Nanobody designs against a TACK group metallopeptidase domain-containing protein

A phenylalanine on a helix near the target's C-terminus sat at the center of this site, among leucines and close to an arginine and a histidine from the N-terminal helix. The target was a metallopeptidase domain-containing protein from the TACK group, and the binder was a 125-residue nanobody. All structures and outcomes here were computed from predicted interfaces, and none was measured.

Target sequence: MNEDLRFKALIVHLILNGRVEGALRQLSEHYKVLAPKIKVGMPKGHIKNVACYVRKTRTIHFSKREALTNPIVVLHEFYHHLRAMTDKHGGIEKNANKFAESFLKAYKKFCQLLDYDM

Starting nanobody: QVQLVESGGGVVQPGRSLRLSCAASGSTSSILKVGWYRQAPGKQRELVASIIILFGLPNYADSVKGRFTISRDNSKNTMYLQMNSLKPEDTAVYYCYAKRALRRSSNDDEADNYWGQGTQVTVSS

Folding the sequences together gives this model.
């Protein structure tokens, strides 16, 4: 099995099961960056967003606790953290979505392999 | 190729315990799920317990919850089923089972299933 597939599937599993801090630690170890902080509560000017990343504090803010178990939301904001930490290329919203989607695709594939004979 | 060899079966009295072992050899690095099935005479093979390796979470049939425990020793490529408080209805041939990812082509993975030969467990007075 592709090791990239396993890694991405594990991350999604952790987030879905309420272990977002563990997921962020493993993501940060994998991409060799400092782990971001997390906080429930939006900063001023971001009250309408589900989540955001604040570069100055290296913190992912979530509007409510339910967002902590949403892999799309978590991975989207981690992408912005990753870009900020690695001084690399286009961190547009499209790229953040593609990053997050690649993890969900891996999770779906892994689950399909498990269900082959179920 | 994966080979699975069970051991630890036998004849025991009700209320006693047995521990089954399943040693895996061959191409074990891509195993996705391992577990135990059992088949009593005249009945279909049924799931007893399983673990999805990556997630580390066991799953148990309702009839064995609280009595049986599945575990692994990754360093020995060995899986165990601890069977406590055995009942006559646990009498069956117990099969070790593994699901492994296989590379069918350069772009695709498939899953394949491997079974042990089985080990008899008999619970009787």
């Amino acid at each position: 099995m592709n090791e990239d597939l396993r890694f991405k599937a594990l991350i999604v599993h952790l987030i879905l099961n309420g272990r977002v801090e563990g997921a962020l630690r493993q993501l940060s170890e994998h991409y060799k960056v400092l782990a971001p902080k997390i906080k429930v509560g939006m900063p001023k000017g971001h009250i309408k967003n589900v989540a955001c990343y604040v570069r100055k504090t290296r913190t992912i803010h979530f509007s409510k606790r339910e967002a902590l178990t949403n892999p799309i939301v978590v991975l989207h904001e981690f992408y912005h953290h990753l870009r900020a930490m690695t001084d690399k290329h286009g961190g547009i919203e499209k790229n953040a979505n593609k990053f997050a989607e690649s993890f969900l695709k891996a999770y779906k594939k892994f689950c399909q392999l498990l269900d082959y004979d179920m | 190729q994966v080979q699975l060899v069970e051991s630890g079966g036998g004849v025991v009295q009700p209320g006693r315990s047995l521990r089954l072992s399943c040693a895996a050899s061959g191409s074990t690095s891509s195993i996705l799920k391992v577990g135990w099935y059992r088949q009593a005479p005249g009945k279909q093979r049924e799931l007893v317990a399983s673990i999805i390796i990556l997630f580390g979470l066991p799953n148990y049939a309702d009839s064995v919850k609280g009595r049986f425990t599945i575990s692994r020793d990754n360093s020995k490529n060995t899986m165990y089923l601890q069977m406590n408080s055995l009942k006559p209805e646990d009498t069956a041939v117990y099969y070790c089972y593994a699901k492994r990812a296989l590379r069918r082509s350069s772009n695709d993975d498939e899953a394949d299933n491997y079974w042990g030969q089985g080990t008899q467990v008999t619970v009787s007075s």

Numbering runs sequentially along each chain, without an antibody scheme. The central phenylalanine was the target's Phe110, contacted by the binder's Leu32 in CDR1 and Ile52, Leu54 and Phe55 in CDR2. Every swap was made in the binder, on the best design so far, called the parent sequence.

The first design was Ile52Leu + Phe55Tyr. Ile52 had packed against the target's Phe110 and Leu114, and Phe55 against its His13 and Phe110. With both swaps introduced, binding was predicted to weaken. No reliable pose emerged. One swap moved a branch point and the other added a hydroxyl, and either might have disturbed the fit around the target's ring.

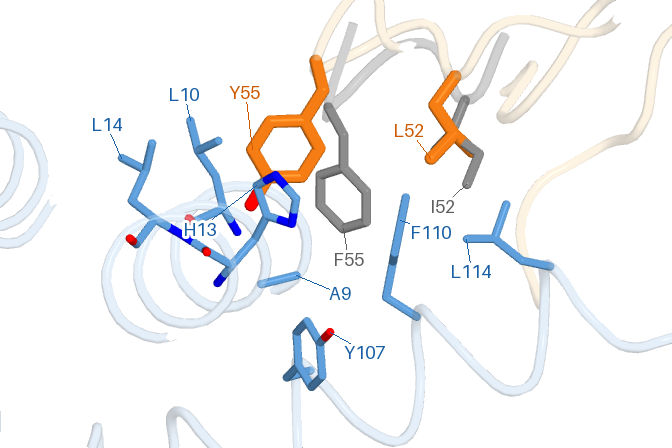
Ile52Leu + Phe55Tyr overlaid on the parent pose near target His13, Phe110 and Leu114, with old side chains gray, new ones orange and target residues blue. Dashes in these pictures mark polar contacts in a single prediction; the description keeps to bonds found in a majority of the models.

Leu32Ile changed a CDR1 residue that lay against the target's Met1, Phe110, Leu113 and Leu114. Compared with the parent sequence, the design was computed to be worse, and its placement was uncertain. Isoleucine is just as hydrophobic but branches nearer the backbone, which may have fitted less well in this setting.

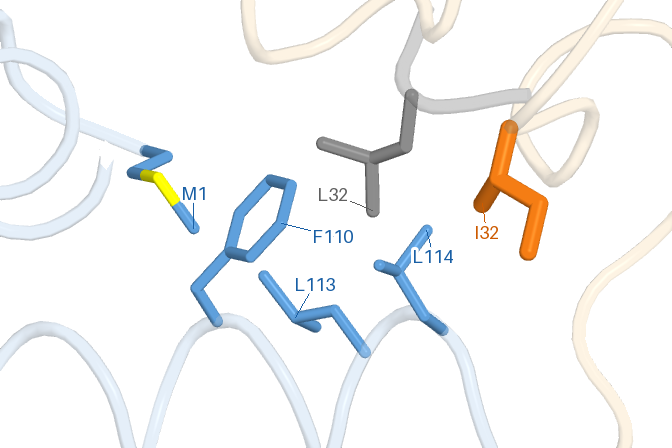
Leu32Ile with target Met1, Phe110, Leu113 and Leu114.

Ile52Arg replaced the side chain resting on the target's Phe110 and Leu114. The swap was predicted to be detrimental to binding, and no convincing complex formed in the model. A long, charged side chain probably found nothing on these two nonpolar residues to compensate for the water it would shed.

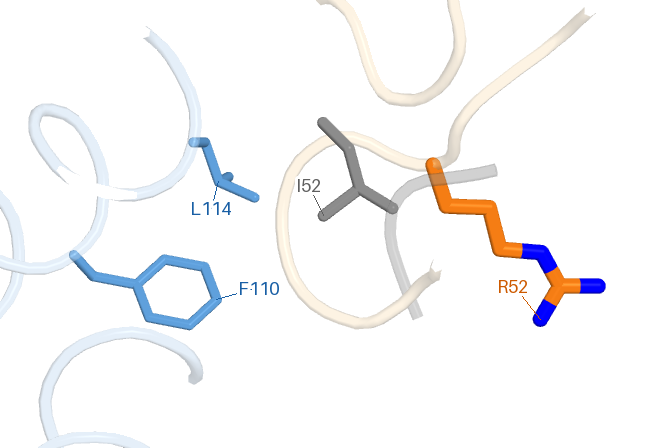
Ile52Arg with target Phe110 and Leu114.

Ile52Tyr + Phe55Tyr altered two CDR2 residues that shared the target's Phe110 and also reached its Leu114 and His13, respectively. Applied to the parent sequence, the pair disfavored predicted binding. The pose was unresolved. Added bulk at 52 or the new hydroxyls could have been responsible, but their effects were not separated.

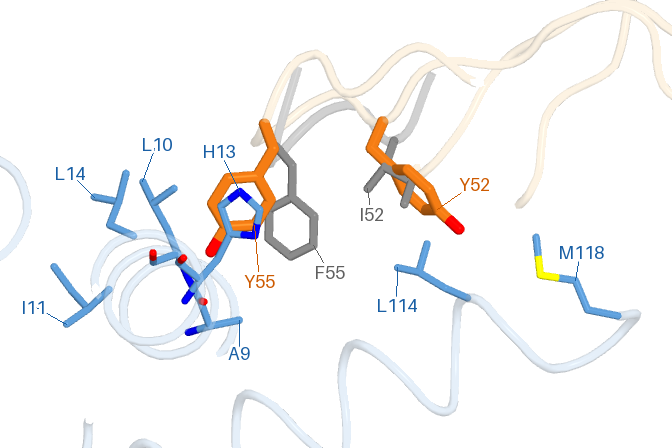
Ile52Tyr + Phe55Tyr overlaid on the parent pose near target Leu10, His13 and Leu114.

Phe55Gly removed the ring that met the target's His13 and Phe110. Without it, binding was expected to weaken, and the nanobody could not be placed with confidence. Glycine offers no packing surface and makes a loop more flexible, both plausible costs here.

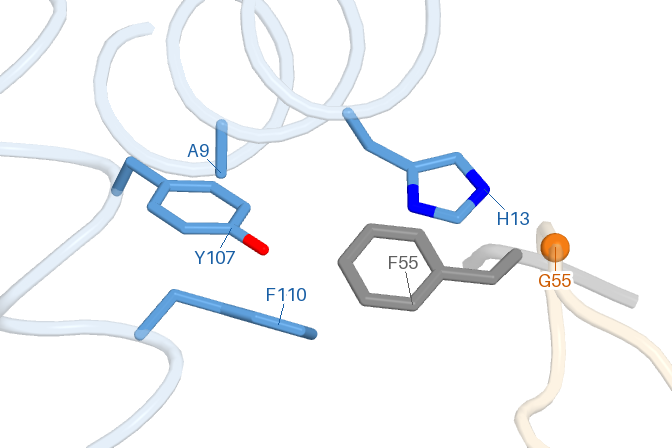
Phe55Gly overlaid on the parent pose near target His13, Tyr107 and Phe110.

Phe55Thr + Lys99Val changed the same ring along with a CDR3 lysine, which had packed on the target's Leu114 and formed a salt bridge with its Asp117. The computed result was worse than the parent sequence, with no dependable pose. Threonine offers far less surface than phenylalanine and valine cannot make a salt bridge, so either swap could have contributed.

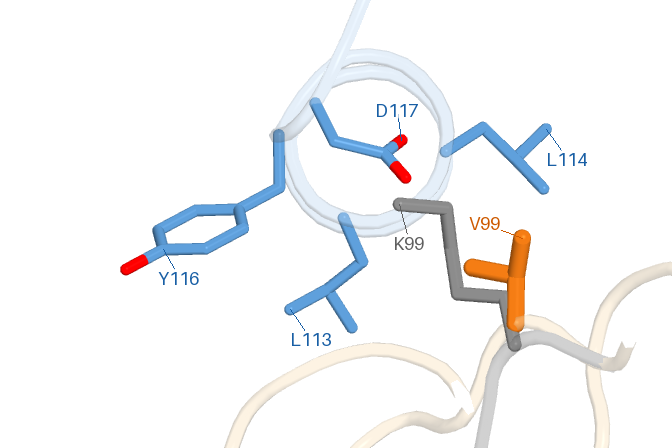
Lys99Val overlaid on the parent pose near target Leu114, Tyr116 and Asp117.

Phe55Tyr was then made alone, adding a hydroxyl to the ring beside the target's His13 and Phe110. It was predicted to harm binding and left the pose in doubt. Together with the glycine result, this suggested that the position needed a ring with a nonpolar tip. It also meant that the earlier losses with Ile52Leu and Ile52Tyr could not be pinned on position 52, since both designs carried this swap.

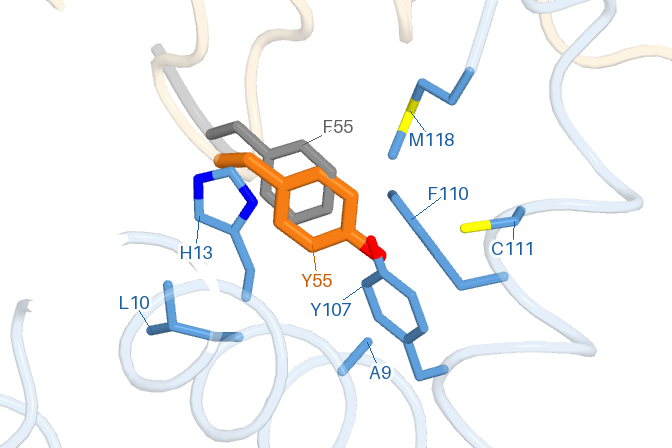
Phe55Tyr with target Leu10, His13, Tyr107 and Phe110.

Phe55Pro put a small cyclic residue in place of the contact with the target's His13 and Phe110. In the model it disfavored binding, and no clear docking arrangement appeared. Proline lacks the reach of an aromatic ring, and its constrained backbone may also have bent CDR2.

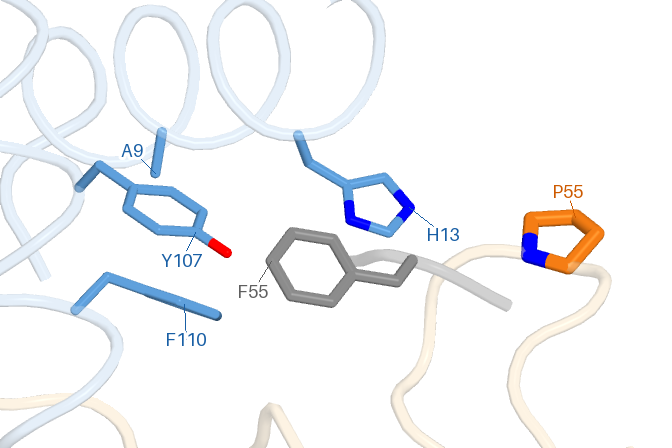
Phe55Pro overlaid on the parent pose near target Ala9, His13 and Phe110.

Lys33Ile changed a CDR1 residue that only grazed the target's Leu114. With this swap, binding was predicted to weaken. The pose was unreliable, and so slight an original contact did not explain the loss.

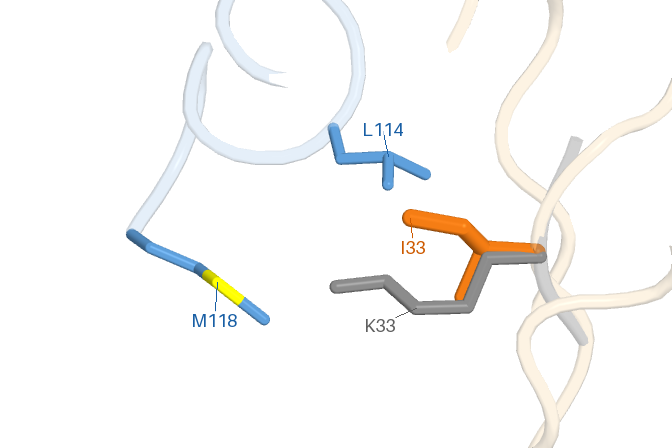
Lys33Ile overlaid on the parent pose near target Leu114 and Met118.

Leu54Tyr enlarged a CDR2 side chain nestled against the target's Arg6, Leu10 and Phe110. The prediction came out worse than for the parent sequence, without a trustworthy pose. A rigid phenol ring was perhaps the wrong shape for the space where the two target helices met.

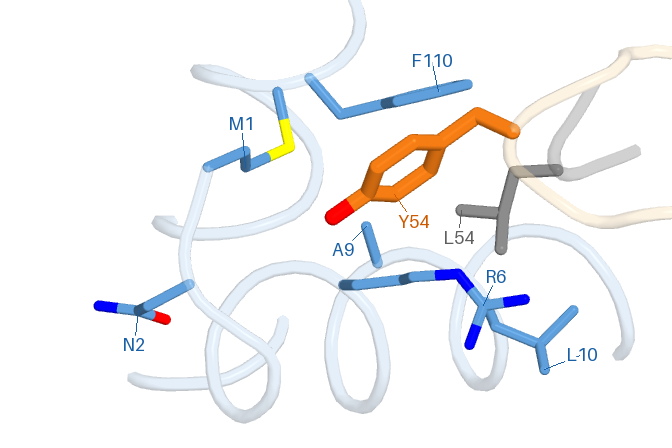
Leu54Tyr with target Arg6, Leu10 and Phe110.

Ser30Asn changed a CDR1 serine that just brushed the target's Arg6. The swap was predicted to benefit binding. Asn30 hydrogen-bonded to the target's Arg6 and to the backbone of its Met1, and also packed against that methionine. Elsewhere, the binder's Ala111 gained contact with the target's Tyr116. The longer amide side chain, able both to donate and to accept hydrogen bonds, probably reached partners that serine could not. This design became the parent sequence.

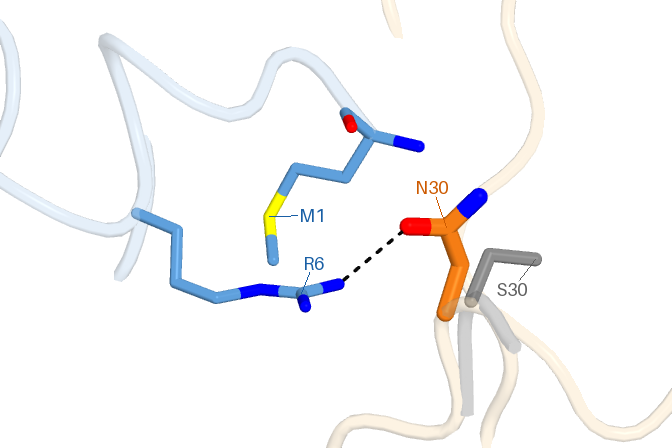
Ser30Asn with target Met1 and Arg6.

Leu32Phe + Lys99Thr came next. In the new parent sequence, Leu32 lay against the target's Met1, Phe110 and Leu113, while Lys99 packed on its Leu114 and hydrogen-bonded to the backbone of its Tyr116. The pair strongly disfavored predicted binding, and no credible pose remained. The ring may have crowded position 32, or threonine may have been too short to reach the target's backbone.

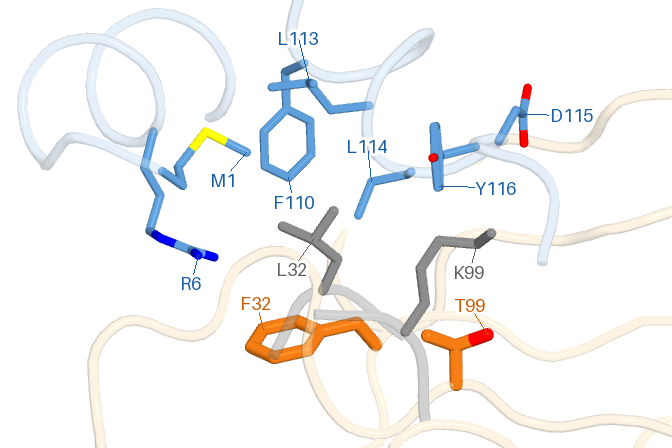
Leu32Phe + Lys99Thr with target Met1, Phe110, Leu113, Leu114 and Tyr116.

Leu54Ala + Phe55Leu shrank two neighbors that together covered the target's Arg6, Leu10, His13 and Phe110. With both introduced, binding was expected to weaken sharply. The model did not settle on a pose. Both replacements were nonpolar, suggesting that hydrophobic character was not enough without the original size and shape, though neither was tested alone.

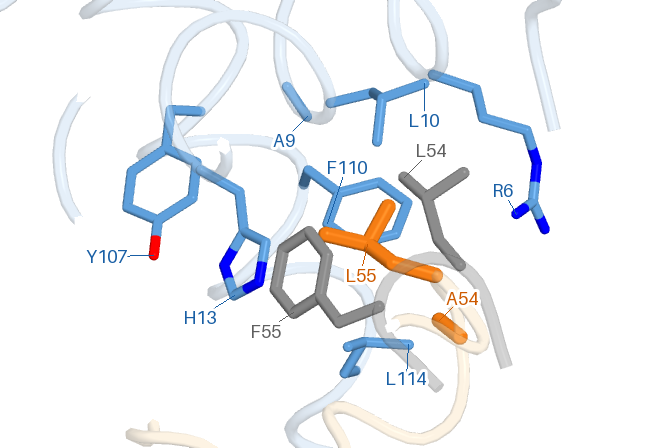
Leu54Ala + Phe55Leu with target Arg6, Leu10, His13 and Phe110.

Lys99Arg + Glu110Ile changed two CDR3 residues. Lys99 had contacted the target's Leu114 and Tyr116 backbone, and the binder's Glu110 had packed on that same tyrosine. The design was computed to be better than the parent sequence. Arg99 hydrogen-bonded to the backbone of the target's Leu113 and packed against its Leu114 and Tyr116. The binder's Ile110 only skimmed the target's Leu113, and its Ala111 lost contact with the tyrosine. Arginine's flat guanidinium group suits both backbone carbonyls and aromatic rings, which might explain the gain, but neither swap was isolated. Both were carried forward.

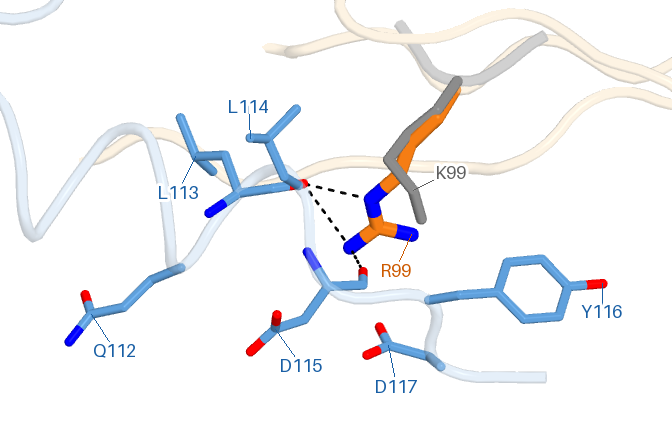
Lys99Arg with target Leu113, Leu114, Tyr116 and Asp117.

Leu54Ile + Asp109His altered the leucine lying on the target's Arg6, Leu10 and Phe110, and a CDR3 aspartate that packed on the target's Leu113 and made a backbone hydrogen bond to its Lys109. The pair was predicted to be highly detrimental to binding, with no well-defined pose. Different branching at 54 or the loss of a negative charge near the target's lysine could have been the cause.

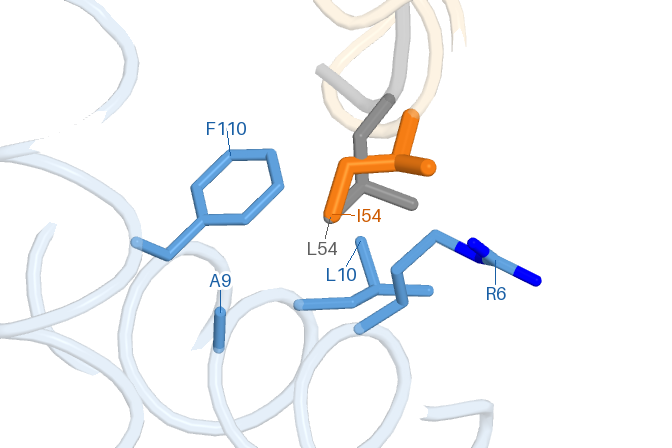
Leu54Ile with target Arg6, Ala9, Leu10 and Phe110.

Gly56Glu changed a CDR2 residue with no persistent target contact. Applied to the parent sequence, it favored predicted binding. Glu56 made no lasting contact either, but the neighboring Phe55 now also packed against the target's Tyr107. Replacing a flexible glycine may have steadied the loop, although no direct contact accounted for the gain. The swap was kept.

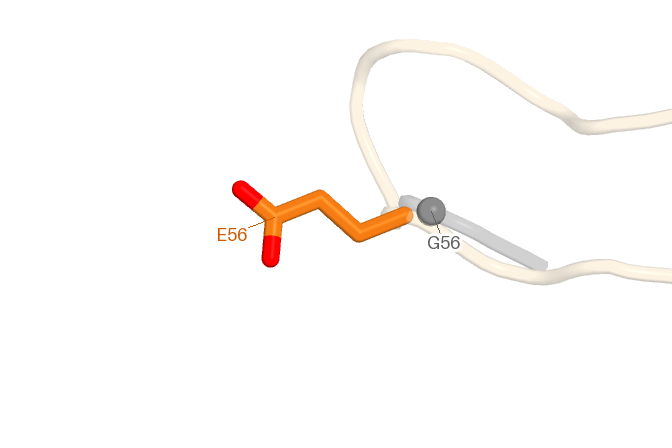
Gly56Glu, with no target residue close enough to be drawn.

Leu32Ile was made again in this parent sequence, where Leu32 touched the target's Met1, Phe110 and Leu113. Binding was predicted to stay about the same. Ile32 kept the target's Phe110 and Leu113 and traded its Met1 for Leu114. The swap had been unfavorable in the starting nanobody, so the contacts gained since then may have made the interface more tolerant. The parent sequence retained leucine.

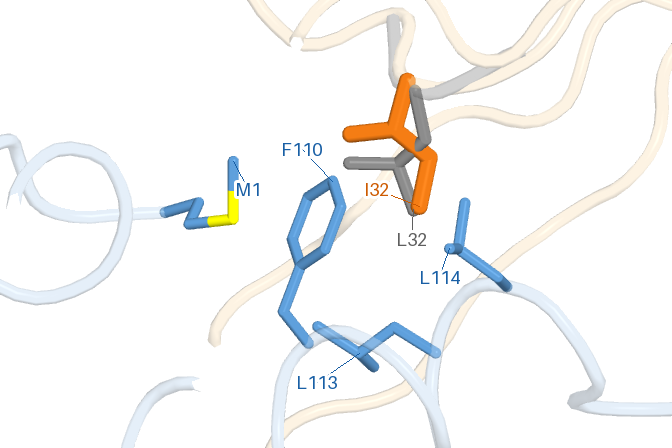
Leu32Ile with target Met1, Phe110, Leu113 and Leu114.

The best design overall was Ser30Asn + Gly56Glu + Lys99Arg + Glu110Ile. It was predicted to bind far better than the starting nanobody, with moderate confidence in the modelled interface.

Final nanobody: QVQLVESGGGVVQPGRSLRLSCAASGSTSNILKVGWYRQAPGKQRELVASIIILFELPNYADSVKGRFTISRDNSKNTMYLQMNSLKPEDTAVYYCYARRALRRSSNDDIADNYWGQGTQVTVSS

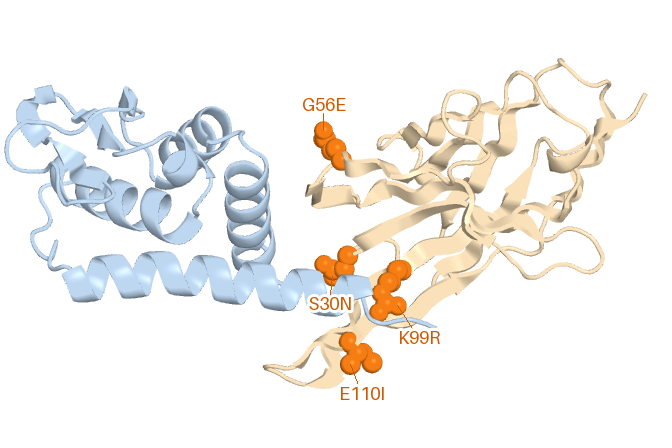
The whole final complex, with the target pale blue, the binder pale orange and side chains that differ from the start as orange spheres.

The predictions favored a closely fitted nonpolar cluster around the target's Phe110. The binder's Leu32 also covered the target's Met1 and Leu113, Ile52 its Leu114, Leu54 its Arg6 and Leu10, and Phe55 its Leu10, His13 and Tyr107. Position 55 did best with phenylalanine, 54 with leucine and 52 with isoleucine, while 32 accepted isoleucine only in the improved background.

Around that cluster, the predictions favored polar side chains with enough reach. Asn30 held its hydrogen bond to the target's Arg6. Arg99, introduced together with Ile110, bonded to the backbone of the target's Leu113 and Tyr116 and packed on its Leu114 and Tyr116. The binder's Asp109 and framework Trp115 added packing on the target's Leu113 and Met118, respectively, and glutamate was preferred to glycine at 56 despite making no steady contact.

The swaps to avoid, by these predictions, were arginine at 52, tyrosine at 54, isoleucine at 33, and tyrosine, glycine or proline at 55. Phenylalanine at 32, alanine or isoleucine at 54, threonine or leucine at 55, valine or threonine at 99 and histidine at 109 were suspect too, but had appeared only in combinations.